# Mutations of a minibinder directed at the thioesterase YigI

The target was the bacterial medium/long-chain acyl-CoA thioesterase YigI.

Target sequence: MSEQADALLAHGREVLASQPFSVLVGTELAALSPGRAELRLAIRPDLQQQYGFLHGGVVSYMADNALTYAGGAAMAAPVVTSEYKINYLRPAIGEMLIARAECLSRGRQQAVVRCDVFVLKDGEEKLCAVAQGTIARMGEGS

Starting binder sequence: QKLSKKERKKMAKEMLAAMRELIKAIKKTKDPEVKKKLLKELVALMFIFGALFLNEDDDDELFDEFDEIFEEVFNQ

Here is the predicted structure of the unmutated complex.
């Protein structure tokens, strides 16, 4: 692991710790490098809906946050999600949710980022959602 | 007090120079803990620069200089 990637990861973890909602749900940043991010979240009963699988809003939050991290790391700037689309492929049933994002194209004001969301159960990862979005540099956007 | 565009560009150039000095210090350092600290400072400074100077319609020169530093730090 490069020392530069370690420094970027440490910075991203400081940012995550400053996000009250991410602290509330217990999100962890497992990896960060230019244009790539991995977030993990332990699945708890208080994050599940009445049928025993993770609330879709939590899945969407994980995708959105991962897209933002990958885009922000690619541009080295504060960013927001301008828009994204998510497709829920299967119920997230398991022990951990893992969101992996990869920047597909970086511009000066925007990045296009893809995120795959997996649920980990019994040592196996299964794809449960996919997302793609536009991550924009904060400000006027020009 | 708002800075003029000339004053902003001067400040941006000084910050870019500070990043380059951090890169030089990182390359010279033999102490792993000092190197780790300097790398954290460099990454933080890069994001501060992005927030201050790359979130507006700034000229291409600043973006190009920053991109050169970004590539040097992360791409080798």
């Amino acid at each position: 692991m490069s020392e530069q990637a370690d420094a970027l990861l440490a910075h991203g973890r400081e940012v995550l710790a400053s996000q009250p909602f991410s602290v509330l749900v217990g999100t962890e940043l497992a990896a960060l490098s230019p244009g790539r991010a991995e977030l993990r979240l332990a699945i708890r009963p208080d994050l599940q809906q009445q049928y025993g699988f993770l609330h879709g809003g939590v899945v969407s939050y994980m995708a959105d946050n991962a897209l933002t991290y990958a885009g922000g790391a690619a541009m080295a700037a504060p960013v927001v999600t301008s828009e994204y689309k998510i497709n829920y492929l299967r119920p997230a049933i398991g022990e951990m949710l893992i969101a992996r994002a990869e920047c597909l194209s970086r511009g000066r004001q925007q990045a296009v980022v893809r995120c795959d969301v997996f649920v980990l159960k019994d040592g196996e990862e299964k794809l449960c959602a996919v997302a793609q979005g536009t991550i924009a540099r904060m400000g006027e956007g020009s | 007090q708002k800075l003029s565009k000339k004053e902003r560009k001067k400040m941006a150039k000084e910050m870019l120079a500070a990043m380059r000095e951090l890169i030089k210090a990182i390359k010279k350092t033999k102490d792993p803990e000092v190197k780790k600290k300097l790398l954290k400072e460099l990454v933080a400074l890069m994001f501060i620069f992005g927030a201050l100077f790359l979130n507006e319609d700034d000229d291409d020169e600043l973006f190009d200089e920053f991109d050169e530093i970004f590539e040097e730090v992360f791409n080798q």

All structures and effects on binding described here were computed, and none was measured.

## Round 1: F47L/A51L/L54V/D64E

It seemed from the prediction that F47L/A51L/L54V/D64E left affinity lower, and the starting design remained the incumbent. Binder F47 had lain against target L8, H11, A76 and A77, and A51 against target P78. Binder L54 had hydrogen-bonded through the backbone to target R137, and D64 had formed a salt bridge with target R108. The variant could not be placed reliably, and no mutation could be singled out.

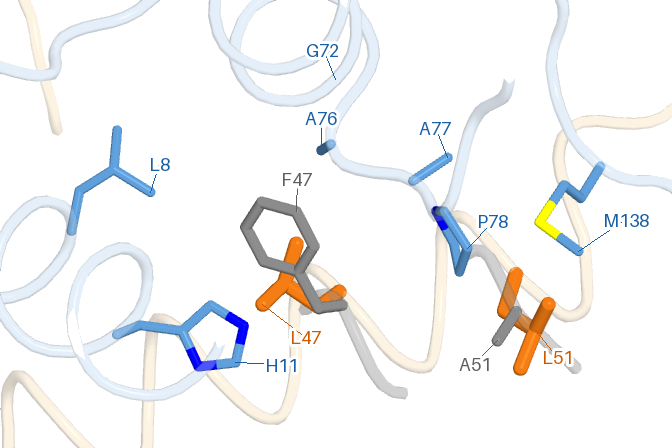
F47L and A51L near target L8, H11, A76, A77 and P78, with old side chains gray, new ones orange and target residues blue. Here and below, any dashes link polar atoms that lie close in one sampled model; a bond that most other predictions lack is treated as absent in the text.

## Round 2: F47L/D57E/F63M/F74W

With F47L/D57E/F63M/F74W, predicted binding suffered, and the variant was discarded. Its position on the target was again uncertain. Binder D57 had lacked a stable partner, but F63 had rested on target R108, and F74 on target Q4, L8 and P34. The recurrence of F47L suggested that leucine covered its patch less well than a broad aromatic ring, although this mutation was never tested alone.

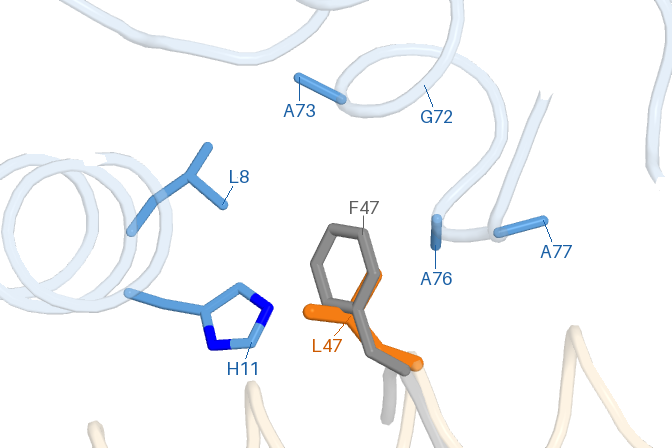
F47L beside target L8, H11, A76 and A77.

## Round 3: V43I

V43I appeared to have no effect on modelled binding and was not retained. Both side chains, in the binder's second helix, met target A7, L8 and H11. The site evidently accepted either branched hydrophobic residue, and the extra carbon reached no new partner.

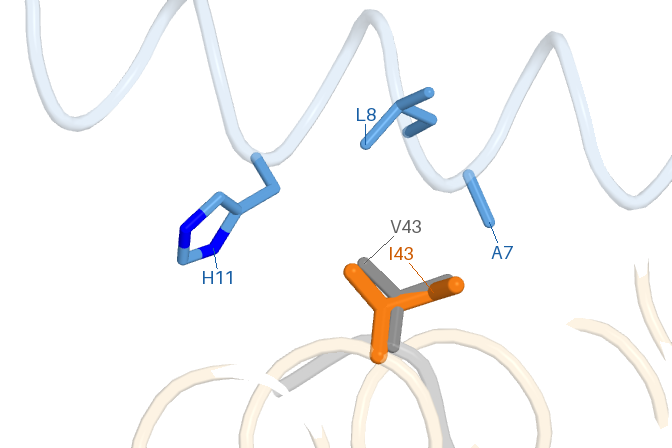
V43I beside target A7, L8 and H11.

## Round 4: F70M

Predicted engagement of the target intensified with F70M, which became the incumbent. In the binder's third helix, phenylalanine had contacted target P34, A74 and A76, whereas methionine kept only P34 and A76. Elsewhere, backbone hydrogen bonds appeared from binder A51 to target R137 and from binder L54 to target Q109, and binder N55 also bonded to R137. The flexible methionine may have let the binder settle more favorably than the rigid ring had.

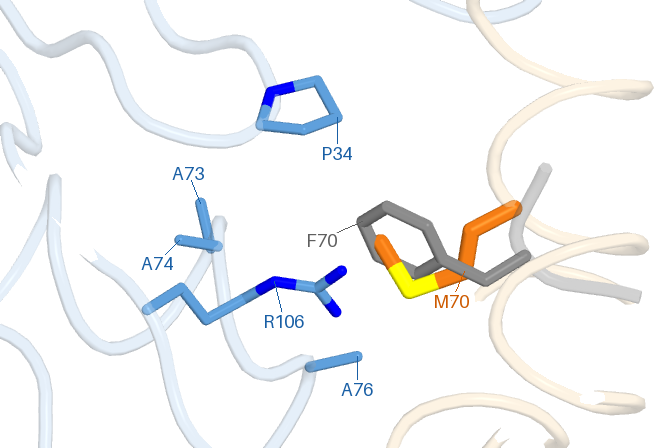
F70M among target P34, A73, A74, A76 and R106.

## Round 5: Q1N

The Q1N variant was predicted to bind as tightly as the incumbent and was set aside. Neither amide at the binder's N-terminus made lasting contact with the target.

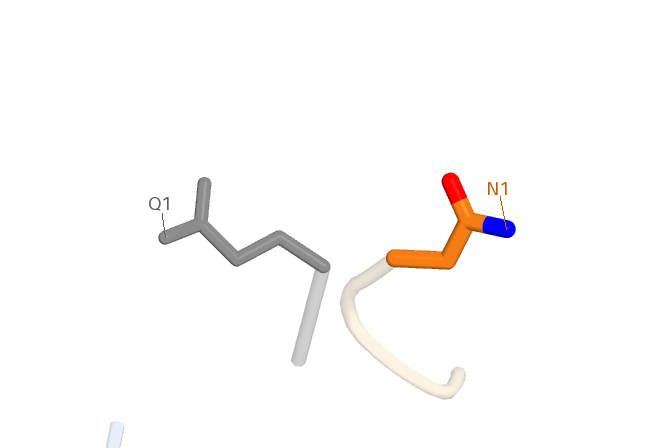
Q1N, with no target residue near enough to be drawn.

## Round 6: R8H/K35Y/E56L/M70I

With R8H/K35Y/E56L/M70I installed, the binder was computed to be far inferior and was rejected. Binder R8 and K35 had formed salt bridges with target E140 and E3, respectively. Binder E56 had touched target Q109 and made a backbone hydrogen bond to target R108. No dependable complex emerged. The removal of positive charges, or a stiffer, branched residue at position 70 against target P34 and A76, could each have contributed.

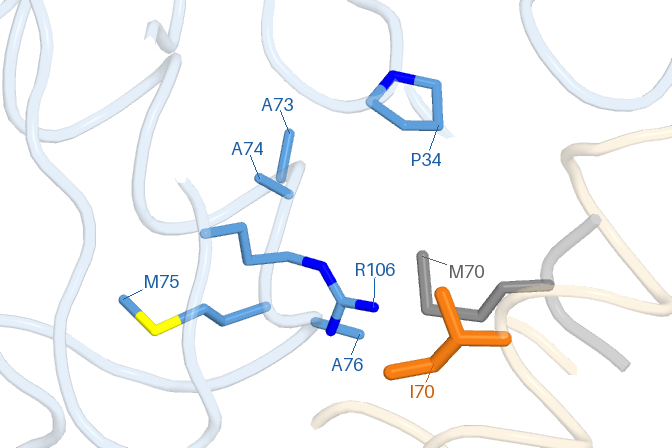
M70I near target P34, A74, M75 and A76.

## Round 7: F74L

F74L seemed to leave predicted affinity much lower and was dropped. Near the binder's C-terminus, F74 had spanned target Q4, L8 and P34, and this single mutation sufficed to make the binding mode uncertain. Leucine preserved hydrophobicity, so the size and flat face of the ring were probably what mattered.

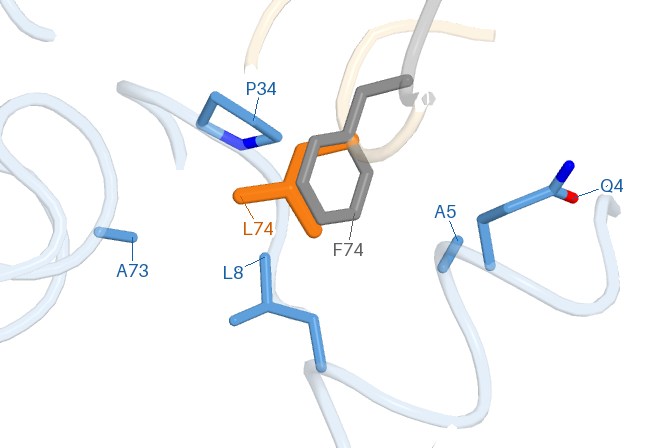
F74L near target Q4, L8 and P34, with the variant laid onto the earlier design's pose.

## Round 8: G50S

With G50S, predicted binding improved, and the mutation was carried forward. Glycine, in the binder's second helix, had offered only a backbone hydrogen bond to target R137. Serine bonded to R137 and to the backbone of target A76, while lying against target A77. The hydrogen bonds gained in round 4 disappeared, but a small hydroxyl group linking the target's loop to its arginine apparently more than compensated.

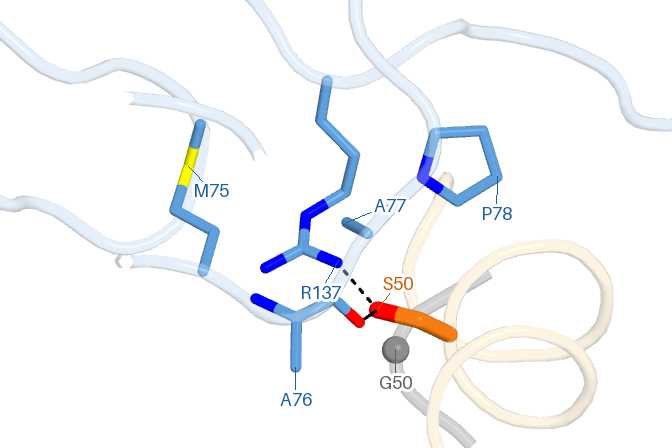
G50S beside target A76, A77 and R137.

## Round 9: A51D/F66Y

A51D/F66Y appeared not to affect computed binding, and the incumbent stood. Binder D51 met target P78 as alanine had, while Y66 kept the contact with target A76 and added a hydrogen bond to its backbone. Binder D67 gained a salt bridge with target R108, and binder M70 reached target M75. These additions brought no net benefit, perhaps because polar groups must shed water to enter an interface.

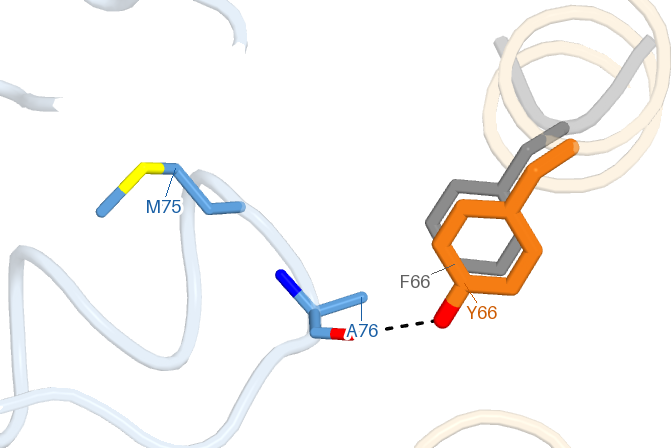
F66Y beside target M75 and A76.

## Round 10: A51G/L52K

The A51G/L52K variant was predicted to engage the target more strongly and became the incumbent. Binder G51 only grazed target P78, and neither leucine nor lysine at position 52 had a consistent partner. The contacts of binder D67 with target R108 and binder M70 with target M75 appeared again, but they had brought no net gain in round 9. The contacts therefore left this improvement unexplained.

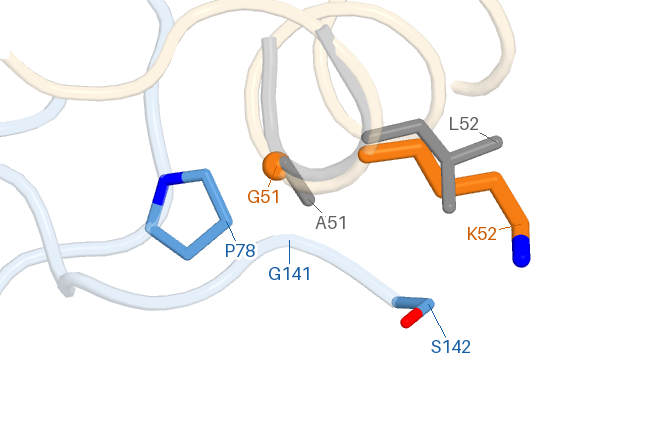
A51G and L52K with target P78, G141 and S142.

## Round 11: L39F/V43I/A44P/D67E

L39F/V43I/A44P/D67E gave a binder predicted to be tighter than the incumbent, and all four mutations were kept. Binder F39 extended leucine's contact with target E3 to Q4. Binder I43 retained target A7, L8 and H11, P44 brushed H11 as alanine had, and E67 preserved the salt bridge with target R108.

Elsewhere, binder K40 met target A7, and binder L54 and V73 gained backbone hydrogen bonds to target R137 and Q4, respectively. Binder K35 lost its salt bridge with target E3, and binder F74 its contact with Q4. Broader coverage of the target's N-terminal helix may have helped, but no mutation could be credited individually, and V43I alone had earlier been neutral.

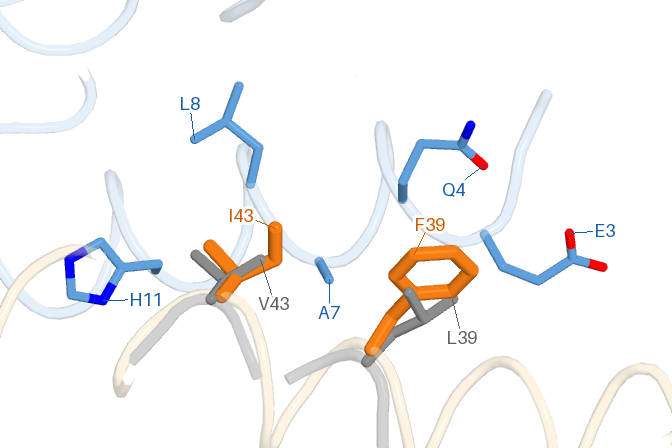
V43I and L39F along target E3, Q4, A7, L8 and H11.

## Round 12: S50P/D64K/E67S/Q76D

Carrying S50P/D64K/E67S/Q76D, the binder proved far inferior in the prediction and was abandoned. No credible pose was obtained. Proline removed the hydroxyl of binder S50, which had bonded to target A76 and R137, and may have distorted the helix. D64K and E67S removed carboxylates paired with target R108, the former substituting a repelling charge. Binder Q76 had only skimmed target Q4. Several causes were thus plausible, and none was isolated.

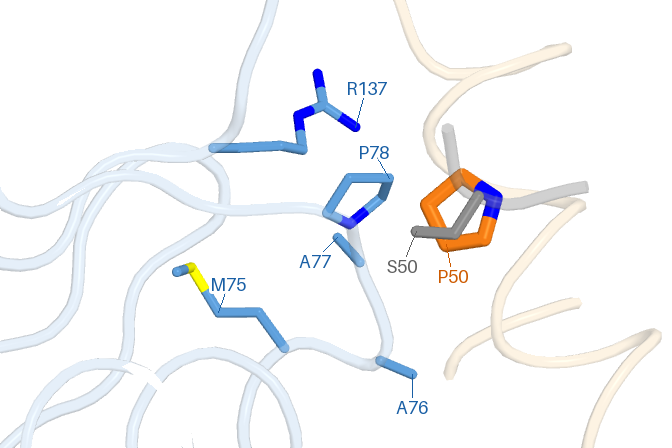
S50P beside target A76, A77, P78 and R137.

## Round 13: K6E/D64N

K6E/D64N seemed to leave predicted affinity where it was and was not adopted. Binder position 6 had no regular partner in either form. Binder N64 replaced the salt bridge to target R108 with a hydrogen bond, while binder E67 switched from R108 to target R106. At target R137, binder L54 gained side-chain contact as F63 lost it. A neutral polar residue was apparently tolerable at position 64, perhaps because acidic neighbors remained.

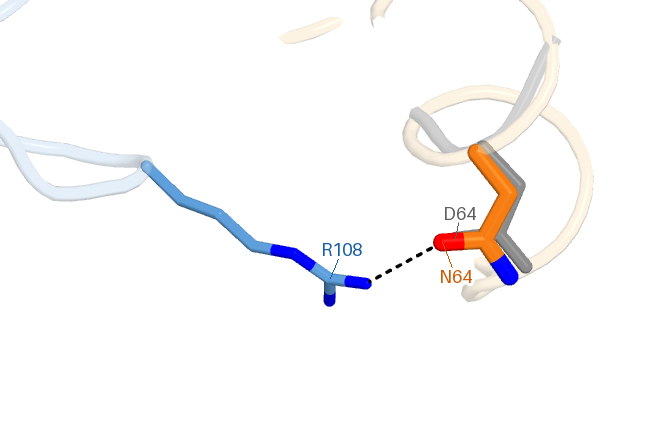
D64N beside target R108.

## Round 14: F39K/K40F

Under F39K/K40F, modelled binding suffered, and the incumbent was retained. Binder K39 still met target E3 and Q4 and added a salt bridge to E3, while F40 extended from target A7 to D6 and A10. Binder L54 lost its backbone hydrogen bond to target R137. The new local contacts did not explain the decline, although an exposed ion pair may have been a poor exchange for aromatic packing.

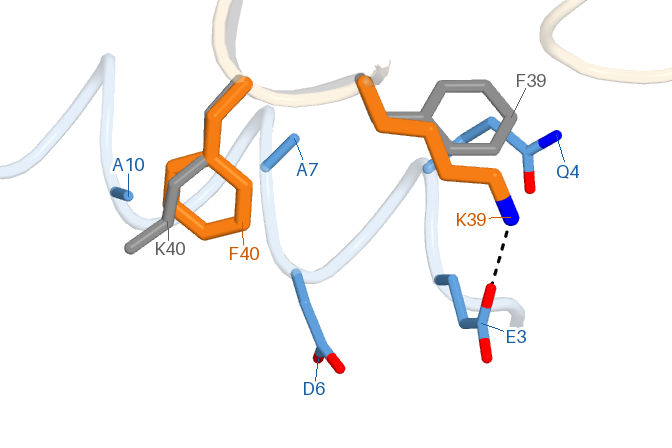
F39K and K40F along target E3, Q4, D6, A7 and A10.

## Round 15: Q1N

Q1N, tried on the newer incumbent, again appeared to have no effect on predicted binding and was not kept. The binder's first residue still formed no persistent contact with the target.

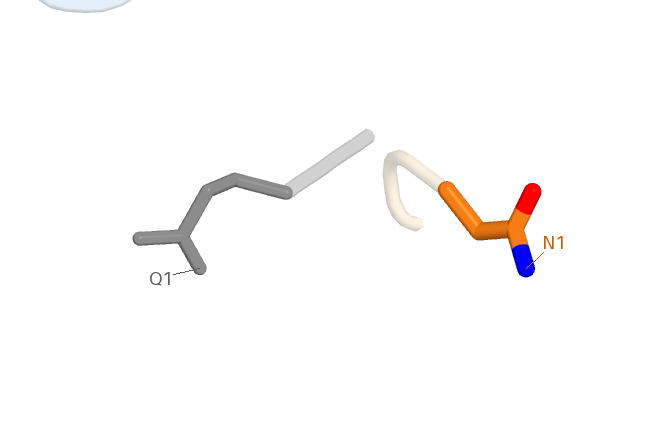
Q1N, with the old binder laid onto the new pose and no target residue near enough to be drawn.

## Round 16: L42V

Computed engagement persisted unchanged with L42V, and the incumbent stayed. Neither side chain at this position in the binder's second helix engaged the target consistently. Binder I43 gained contact with target Q4, and binder L54 lost its backbone bond to target R137, which suggested that losing this bond was not enough to explain round 14.

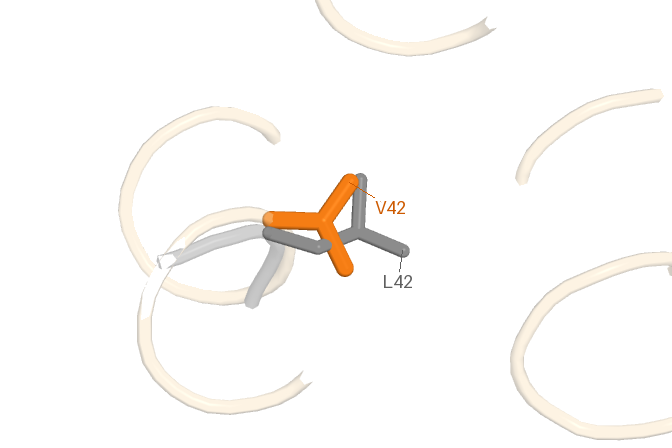
L42V, with no target residue within drawing range.

## Round 17: N55S

The N55S variant was predicted to be as tight a binder as the incumbent and was not carried forward. In the binder's loop, asparagine had rested against target G139 and E140, whereas the shorter serine only grazed these and target Q109. Binder L54 moved its backbone bond from target R137 to Q109 and replaced binder F63 against R137, while binder E67 exchanged target R108 for R106. This region apparently allowed several comparable arrangements.

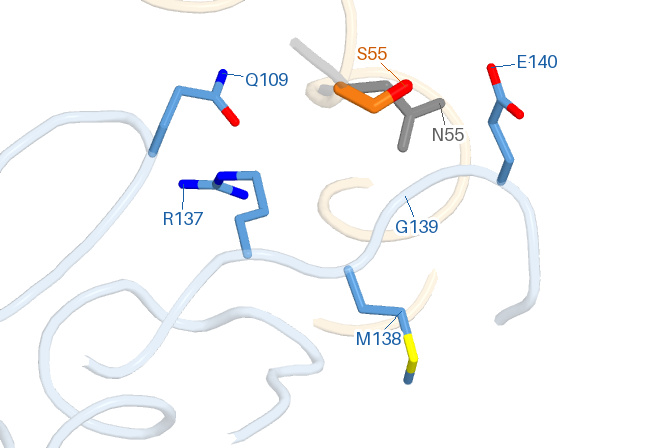
N55S near target Q109, R137, G139 and E140.

## The final design and the target's preferences

The best design arose in round 11 and carried L39F/V43I/A44P/G50S/A51G/L52K/D67E/F70M. It was predicted to bind far better than the starting design, with a confidently modelled interface.

Final binder sequence: QKLSKKERKKMAKEMLAAMRELIKAIKKTKDPEVKKKLFKELIPLMFIFSGKFLNEDDDDELFDEFEEIMEEVFNQ

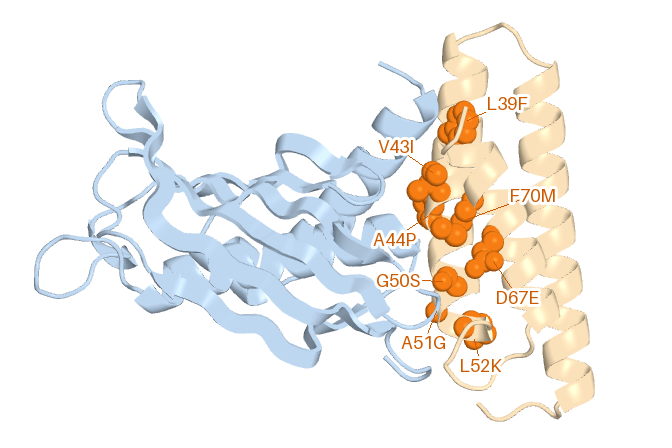
The final complex, with the target pale blue, the binder pale orange and side chains that differ from the start as orange spheres.

The predictions favored hydrophobic coverage of the target's N-terminal helix and the nearby P34 and M75–A77. In the binder, this meant phenylalanine at 74, probably also at 47 and 39, valine or isoleucine at 43, and flexible methionine at 70. They also favored serine at binder position 50, bonding to target R137 and the A76 backbone. Acidic residues at binder positions 60, 64 and 67 complemented target R108, although asparagine was tolerated at 64.

The clearest change to avoid was leucine at binder position 74. Leucine at 47, proline at 50, lysine at 39 or 64 and isoleucine at 70 were suspect, but appeared only in combinations. Additional contacts did not by themselves ensure better predicted binding.